# Mutating a nanobody against a MarR family protein

The target is a protein of the MarR family of transcriptional regulators, and the sequence used may represent only one domain. The binding site is largely helical and hydrophobic, drawing on helices from both ends of the chain.

Target sequence: MIAQSEGLPRIAGRVLAMLLYDGERVSFGQLAEALQVSRGSVSSSVRMLESQQLIKRVAIAGDRQDYFQMVDDAFANMVEAAVTRARRAAADIEESLHGIPASEQGPRDRVAGYAAYYRAMGDGLDATAKTLRKS

The binder is a nanobody of 119 residues, numbered sequentially rather than by an antibody scheme.

Starting binder sequence: QVKLQESGGGLVQPGESLTLSCAVSVRLFILFSVGWYRQAPGKQREMVASINIGGITNYLDSVKGRFTVSRDNTKNTVKLQMNSLKPEDTAIYYCNARINLQFLEGNYWGQGTQVTVSS

Predicted starting complex, target first:
Amino acid sequence: MIAQSEGLPRIAGRVLAMLLYDGERVSFGQLAEALQVSRGSVSSSVRMLESQQLIKRVAIAGDRQDYFQMVDDAFANMVEAAVTRARRAAADIEESLHGIPASEQGPRDRVAGYAAYYRAMGDGLDATAKTLRKS
Amino acid sequence: QVKLQESGGGLVQPGESLTLSCAVSVRLFILFSVGWYRQAPGKQREMVASINIGGITNYLDSVKGRFTVSRDNTKNTVKLQMNSLKPEDTAIYYCNARINLQFLEGNYWGQGTQVTVSS
Repeated sequence: MIAQSEGLPRIAGRVLAMLLYDGERVSFGQLAEALQVSRGSVSSSVRMLESQQLIKRVAIAGDRQDYFQMVDDAFANMVEAAVTRARRAAADIEESLHGIPASEQGPRDRVAGYAAYYRAMGDGLDATAKTLRKS
Repeated sequence: QVKLQESGGGLVQPGESLTLSCAVSVRLFILFSVGWYRQAPGKQREMVASINIGGITNYLDSVKGRFTVSRDNTKNTVKLQMNSLKPEDTAIYYCNARINLQFLEGNYWGQGTQVTVSS
């Protein structure tokens, strides 16, 4: 029991890694066997990844099993989600700056610095996402 | 399998320069934060310079203005230009590549390259 416990996001990450390495398509059974986790954990992980548009179910002619495959541009989608989060953080921090009196130079400079960091991160991540989509 | 291979270490005099290079054998290198750490005898490993996935660089205070980290996403390499070297920069320098996206985590290290600045 203790040796088998992993958080759901970590199991989902192992599913993604397996799809990245083993290529085009893997079955539900292959995931459970290779990852050495319960079928319930596999089911929950693939549903989470599907809801995030990172993997999709595919059928193979003559085979009744469900197979899973990376969605095209899955990594670009993941980086774009990070852009959104960074830009939202920057905007929230910038808004809080309005609540600091102009006479409070030190606190204002520190808050402005945090906002600038997140703004720069969002811009860099956006450039990375654009690079991934061109390939 | 992820491989990181450092090169460029050696013995130099104070005030001289070295360029460290790291070849990073990974798919999707652009998704990784990369950088350099160092460890002197009897001390903890410390971050020297890094470039995150968003392109933001960070430096250890004692090397700011002397060291420059850069990356080449077409050649999958990370470089550390070390200028004005001092005896206290003597250490084993390790290349690091780290990925931390939603659901996907990894942290990879090279074997290290020795930099020795004579006293």

All structures and changes in binding described here are computed, not measured. Each mutant is made from the best design so far and compared with it.

Mutant 1. F103W enlarges the binder's Phe103, a CDR3 residue that packs against target Pro9, Leu16, Met48, Gln52 and Leu54 and shares a backbone hydrogen bond with Gly13. The mutation is predicted to leave the binder about equally potent, and it is not kept. Trp103 retains Leu16, Gln52 and Leu54 and reaches Leu49, but gives up the rest. Elsewhere, binder Val2 meets target Tyr21, and binder Arg27 hydrogen-bonds to the backbone of target Leu19. Gains and losses may roughly cancel.

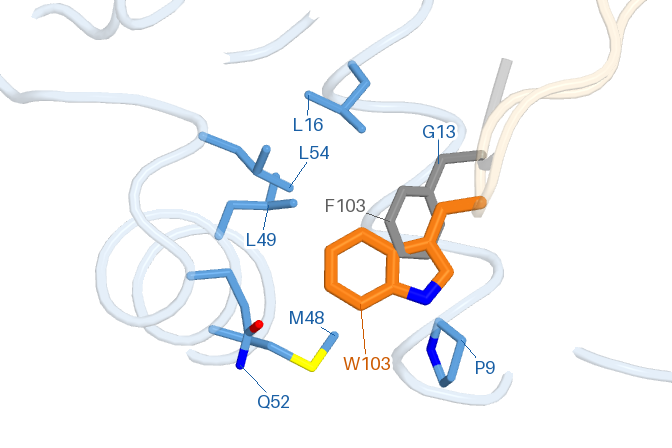
F103W near target Leu16, Met48, Gln52 and Leu54, with the old side chain gray, the new one orange and target residues blue. Each close-up shows one of several predicted models, with close polar atoms joined by dashes; the discussion ignores those that don't recur across predictions.

Mutant 2. G54E puts an acidic side chain in CDR2, where Gly54 only grazes target Ala120, Met121, Gly124 and Leu125. In the modelled complex, this change sharply reduces affinity. No reliable pose emerges. Glycine lets a loop lie close to a helix, so glutamate probably lacks room, and its charge suits this nonpolar patch poorly.

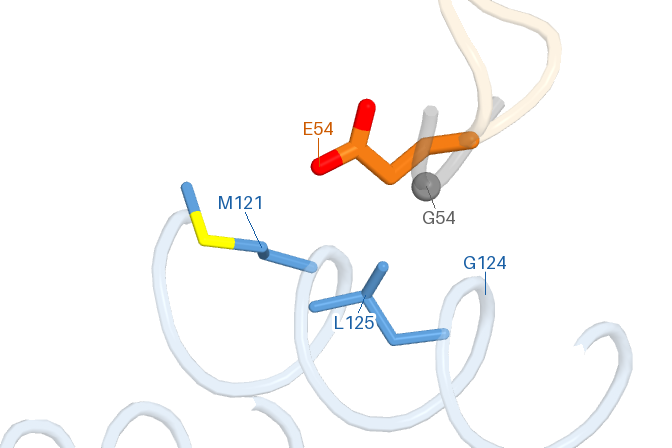
G54E beside target Met121, Gly124 and Leu125.

Mutant 3. G54L places a hydrophobic side chain at the same lightly touching glycine. The computed verdict is a severely impaired binder. Again the complex cannot be modelled with confidence. Since leucine is uncharged, bulk looks like the problem it shares with glutamate.

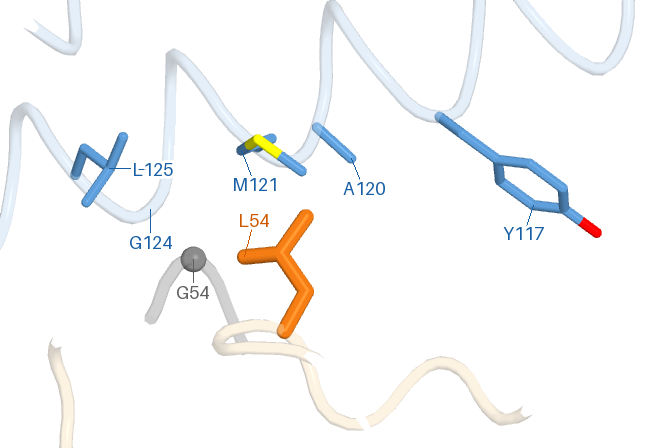
G54L with target Tyr117, Ala120, Met121, Gly124 and Leu125.

Mutant 4. L31Y alters CDR1, where Leu31 rests against target Phe75 and Leu132. The mutation is expected to make the binder far less potent. There is no trustworthy pose to inspect, but a rigid ring with a polar tip may fit badly between these hydrophobic residues.

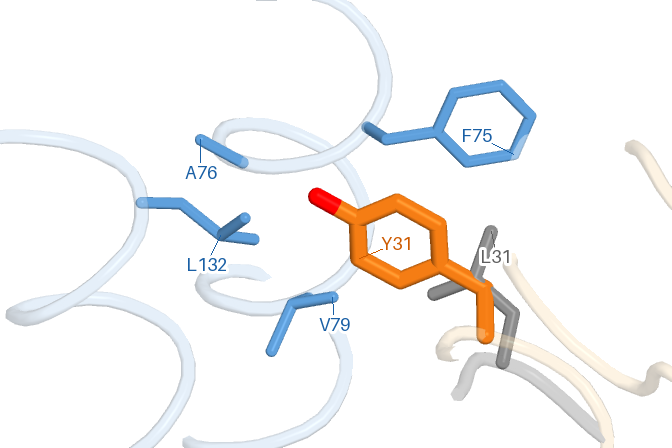
L31Y among target Phe75, Ala76, Val79 and Leu132.

Mutant 5. R27W replaces Arg27 in CDR1, which hydrogen-bonds to the backbone of target Leu20. The change is predicted to enhance affinity, and this becomes the best design so far. Trp27 packs against Leu20 and Phe75, the binder shifts its pose, and binder Gln102 gains a hydrogen bond to target Arg85. Covering hydrophobic surface is plausibly worth more than the arginine's bond, although the shift may also contribute.

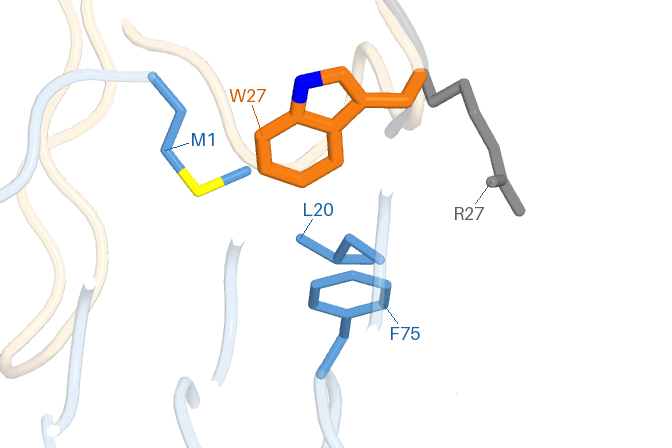
R27W near target Met1, Leu20 and Phe75.

Mutant 6. G54F gives an aromatic ring to Gly54, which now brushes target Met121, Gly124 and Leu125. The prediction is a badly weakened binder. It has no dependable pose, and crowding against the helix is again the likely cause.

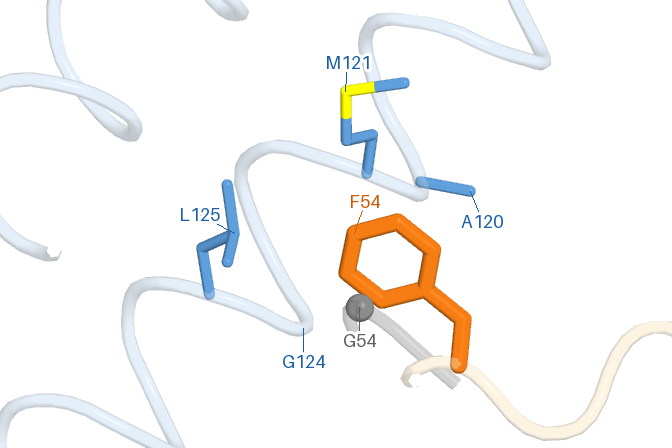
G54F beside target Ala120, Met121, Gly124 and Leu125.

Mutant 7. I30V shortens Ile30 in CDR1, which packs against target Thr128, Thr131 and Leu132. The model suggests that this makes the binder much less potent. No convincing pose is found. Valine is just one carbon smaller, so the fit may depend on isoleucine's reach, though the contacts do not explain so large a drop.

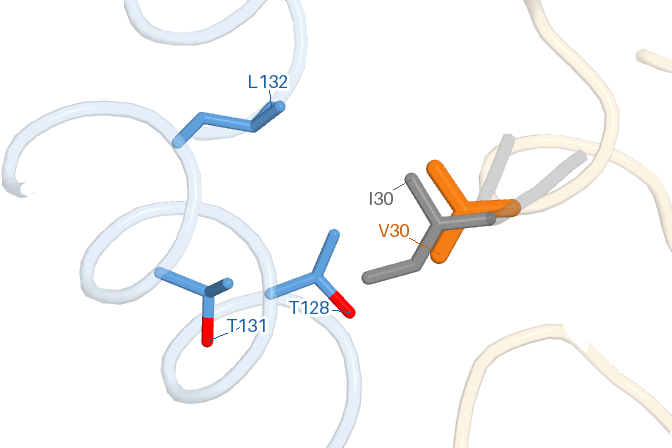
I30V against target Thr128, Thr131 and Leu132.

Mutant 8. N52R changes Asn52, a CDR2 residue in slight contact with target Tyr117 and Met121. Predicted affinity for the target falls steeply. The binder cannot be placed reliably, perhaps because a long, charged side chain disturbs the loop's close approach to the helix.

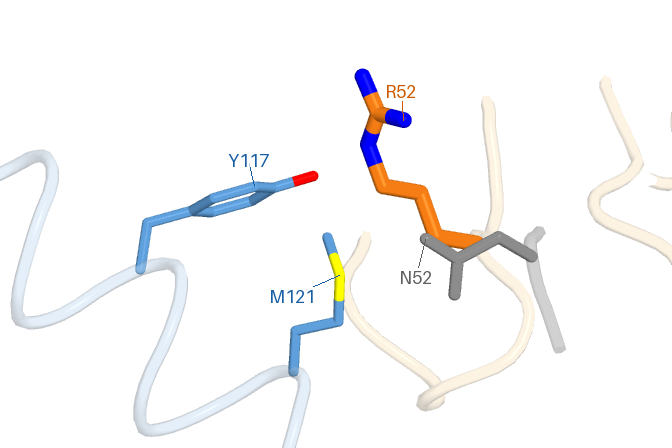
N52R near target Tyr117 and Met121.

Mutant 9. G54A adds a methyl group where Gly54 skims target Met121, Gly124 and Leu125. The computed verdict is an improved binder, and the mutation is carried forward. Ala54 packs against those same residues. Binder Glu105 also gains a salt bridge to target Arg10, while the bond from binder Gln102 to target Arg85 disappears. The gap seems large enough for a methyl but too tight for glutamate, leucine or phenylalanine.

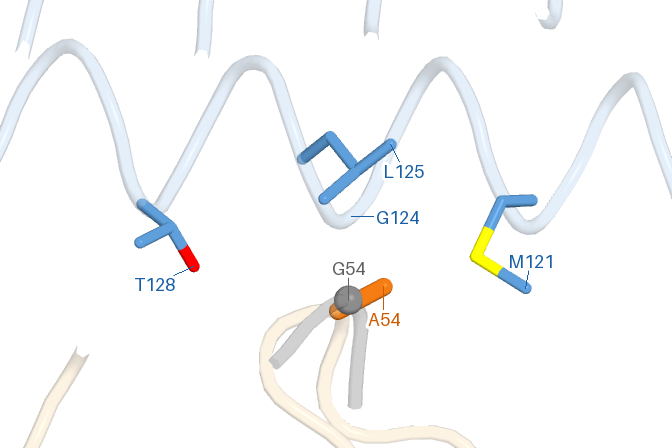
G54A with target Met121, Gly124, Leu125 and Thr128.

Mutant 10. L31I moves the branch point of the binder's Leu31, which at this stage packs only against target Phe75. The mutation is expected to make the binder more potent, giving a new best design so far. Ile31 reaches both Phe75 and Leu132, and binder Ile53 settles against target Thr128, although the Glu105 salt bridge is lost. Isoleucine's shape probably fills this space better than leucine's, without tyrosine's bulk.

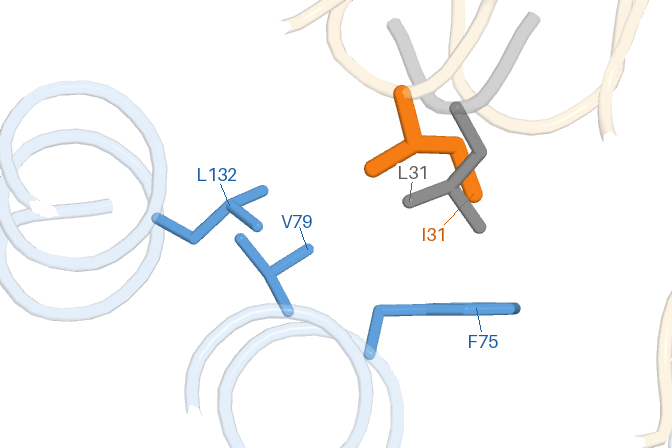
L31I among target Phe75, Val79 and Leu132.

Mutant 11. I99Y changes Ile99 in CDR3, which has no consistent contact with the target. The modelled effect on affinity is about neutral, so the mutation is set aside. Tyr99 only grazes target Leu20 and Tyr21, while binder Leu101 picks up target Phe75 and binder Leu104 picks up target Ala17. Position 99 appears too peripheral for a ring to add much.

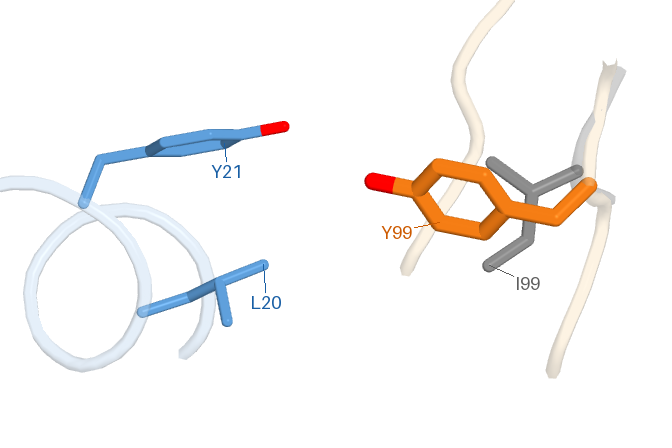
I99Y near target Leu20 and Tyr21.

Mutant 12. I53S+L104Q makes two hydrophobic binder residues polar. Ile53 in CDR2 packs against target Leu125 and Thr128, and its backbone hydrogen-bonds to Thr128. Leu104 in CDR3 packs against target Phe75 and Met78. The prediction is a greatly impaired binder. No credible pose remains. Lost hydrophobic packing is the likely reason, but the two mutations' effects cannot be separated.

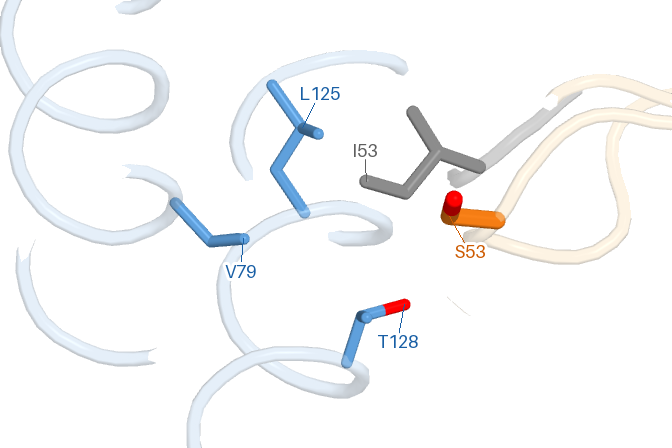
I53S, overlaid on the earlier design's pose, with target Val79, Leu125 and Thr128.

Mutant 13. W27M+Q102V replaces Trp27, which lies against target Leu20 and Phe75, and Gln102 in CDR3, which in the best design so far again hydrogen-bonds to target Arg85. Together they are predicted to make the binder far less potent. Met27 merely brushes Leu20, Val102 hardly reaches Arg85, and binder Leu28 loses target Leu132. The missing ring, the missing hydrogen bond or both could be responsible.

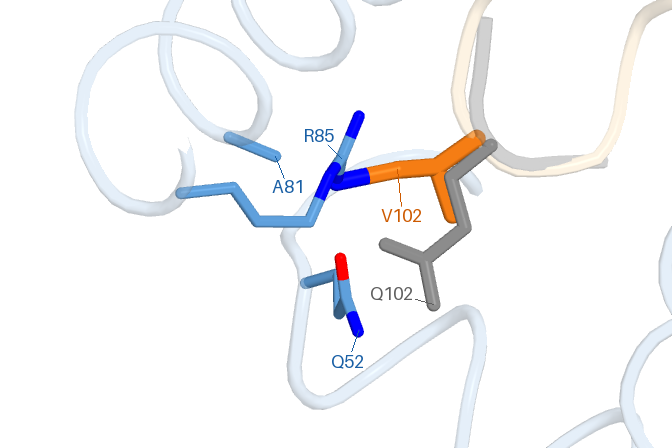
Q102V near target Gln52, Ala81 and Arg85.

Mutant 14. F103Y adds a hydroxyl to Phe103, now packed against target Pro9, Ala12, Met48, Leu49, Gln52 and Leu54. Computed affinity is essentially unchanged, and phenylalanine stays. Tyr103 keeps those contacts, adds Leu16 and hydrogen-bonds to Gln52, while binder Ile53 loses its packing against target Thr128. The new bond may only repay the cost of taking the hydroxyl out of water. As with tryptophan, the pocket seems to accept another ring without rewarding it.

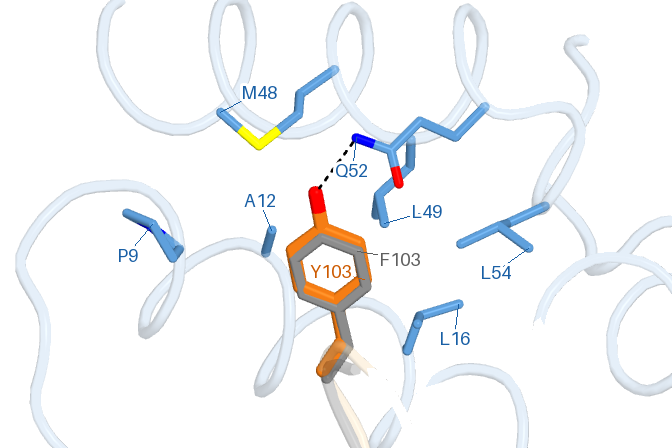
F103Y among target Pro9, Ala12, Leu16, Met48, Leu49, Gln52 and Leu54.

Mutant 15. S33D+G106L changes Ser33 in CDR1 and Gly106 in CDR3, neither of which touches the target consistently. The predicted verdict is an improved binder, and both mutations are kept. Asp33 still makes no stable contact, and Leu106 just brushes target Leu20. Binder Leu104 trades target Phe75 for Ala17, and binder Ile53 loses its packing against target Thr128. These contacts do not explain the gain. Loop shape may matter, but neither mutation can be credited alone.

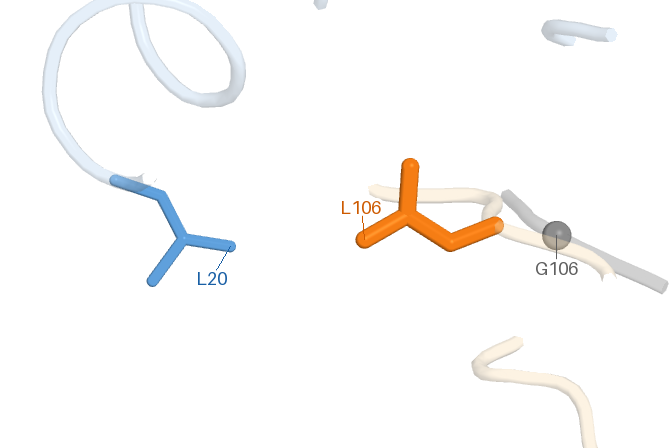
G106L near target Leu20.

The best design overall is mutant 15, carrying R27W+L31I+S33D+G54A+G106L. It is predicted to bind far better than the starting nanobody, and its interface is modelled with confidence.

Final binder sequence: QVKLQESGGGLVQPGESLTLSCAVSVWLFIIFDVGWYRQAPGKQREMVASINIAGITNYLDSVKGRFTVSRDNTKNTVKLQMNSLKPEDTAIYYCNARINLQFLELNYWGQGTQVTVSS

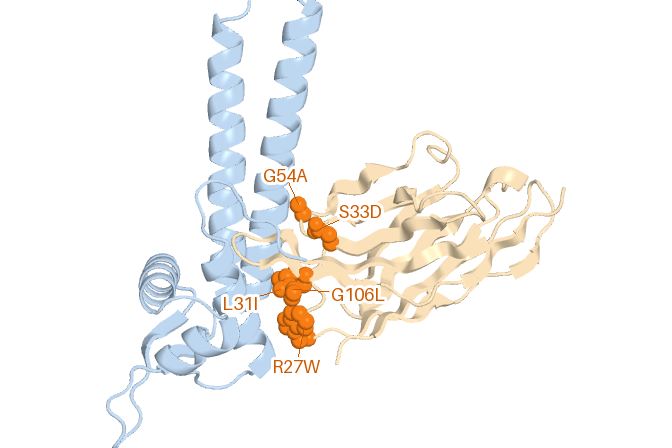
The whole final complex, with the target pale blue, the binder pale orange and side chains that differ from the start as orange spheres.

Against this target, the predictions favor closely fitted hydrophobic side chains on all three binder loops. In CDR1, they favor tryptophan at 27 over target Leu20 and Phe75, and isoleucine at both 30 and 31. These isoleucines and binder Leu28 together cover target Phe75, Thr128, Thr131 and Leu132. In CDR2, binder Ile53, Ala54 and Ile56 follow the target helix from Tyr117 to Thr128, with alanine the preferred size at 54.

In CDR3, position 103 holds an aromatic ring in the pocket around target Leu16, Leu49 and Leu54, and phenylalanine is enough. Binder Leu101 and Leu104 cover target Met78 and nearby hydrophobic residues, while Gln102 offers a hydrogen bond to target Arg85, though none of these three is tested alone.

The predictions argue against bulky side chains at binder position 54, arginine at 52, tyrosine at 31 and valine at 30. They also disfavor making 53 and 104 polar together, or giving up Trp27 and Gln102 together.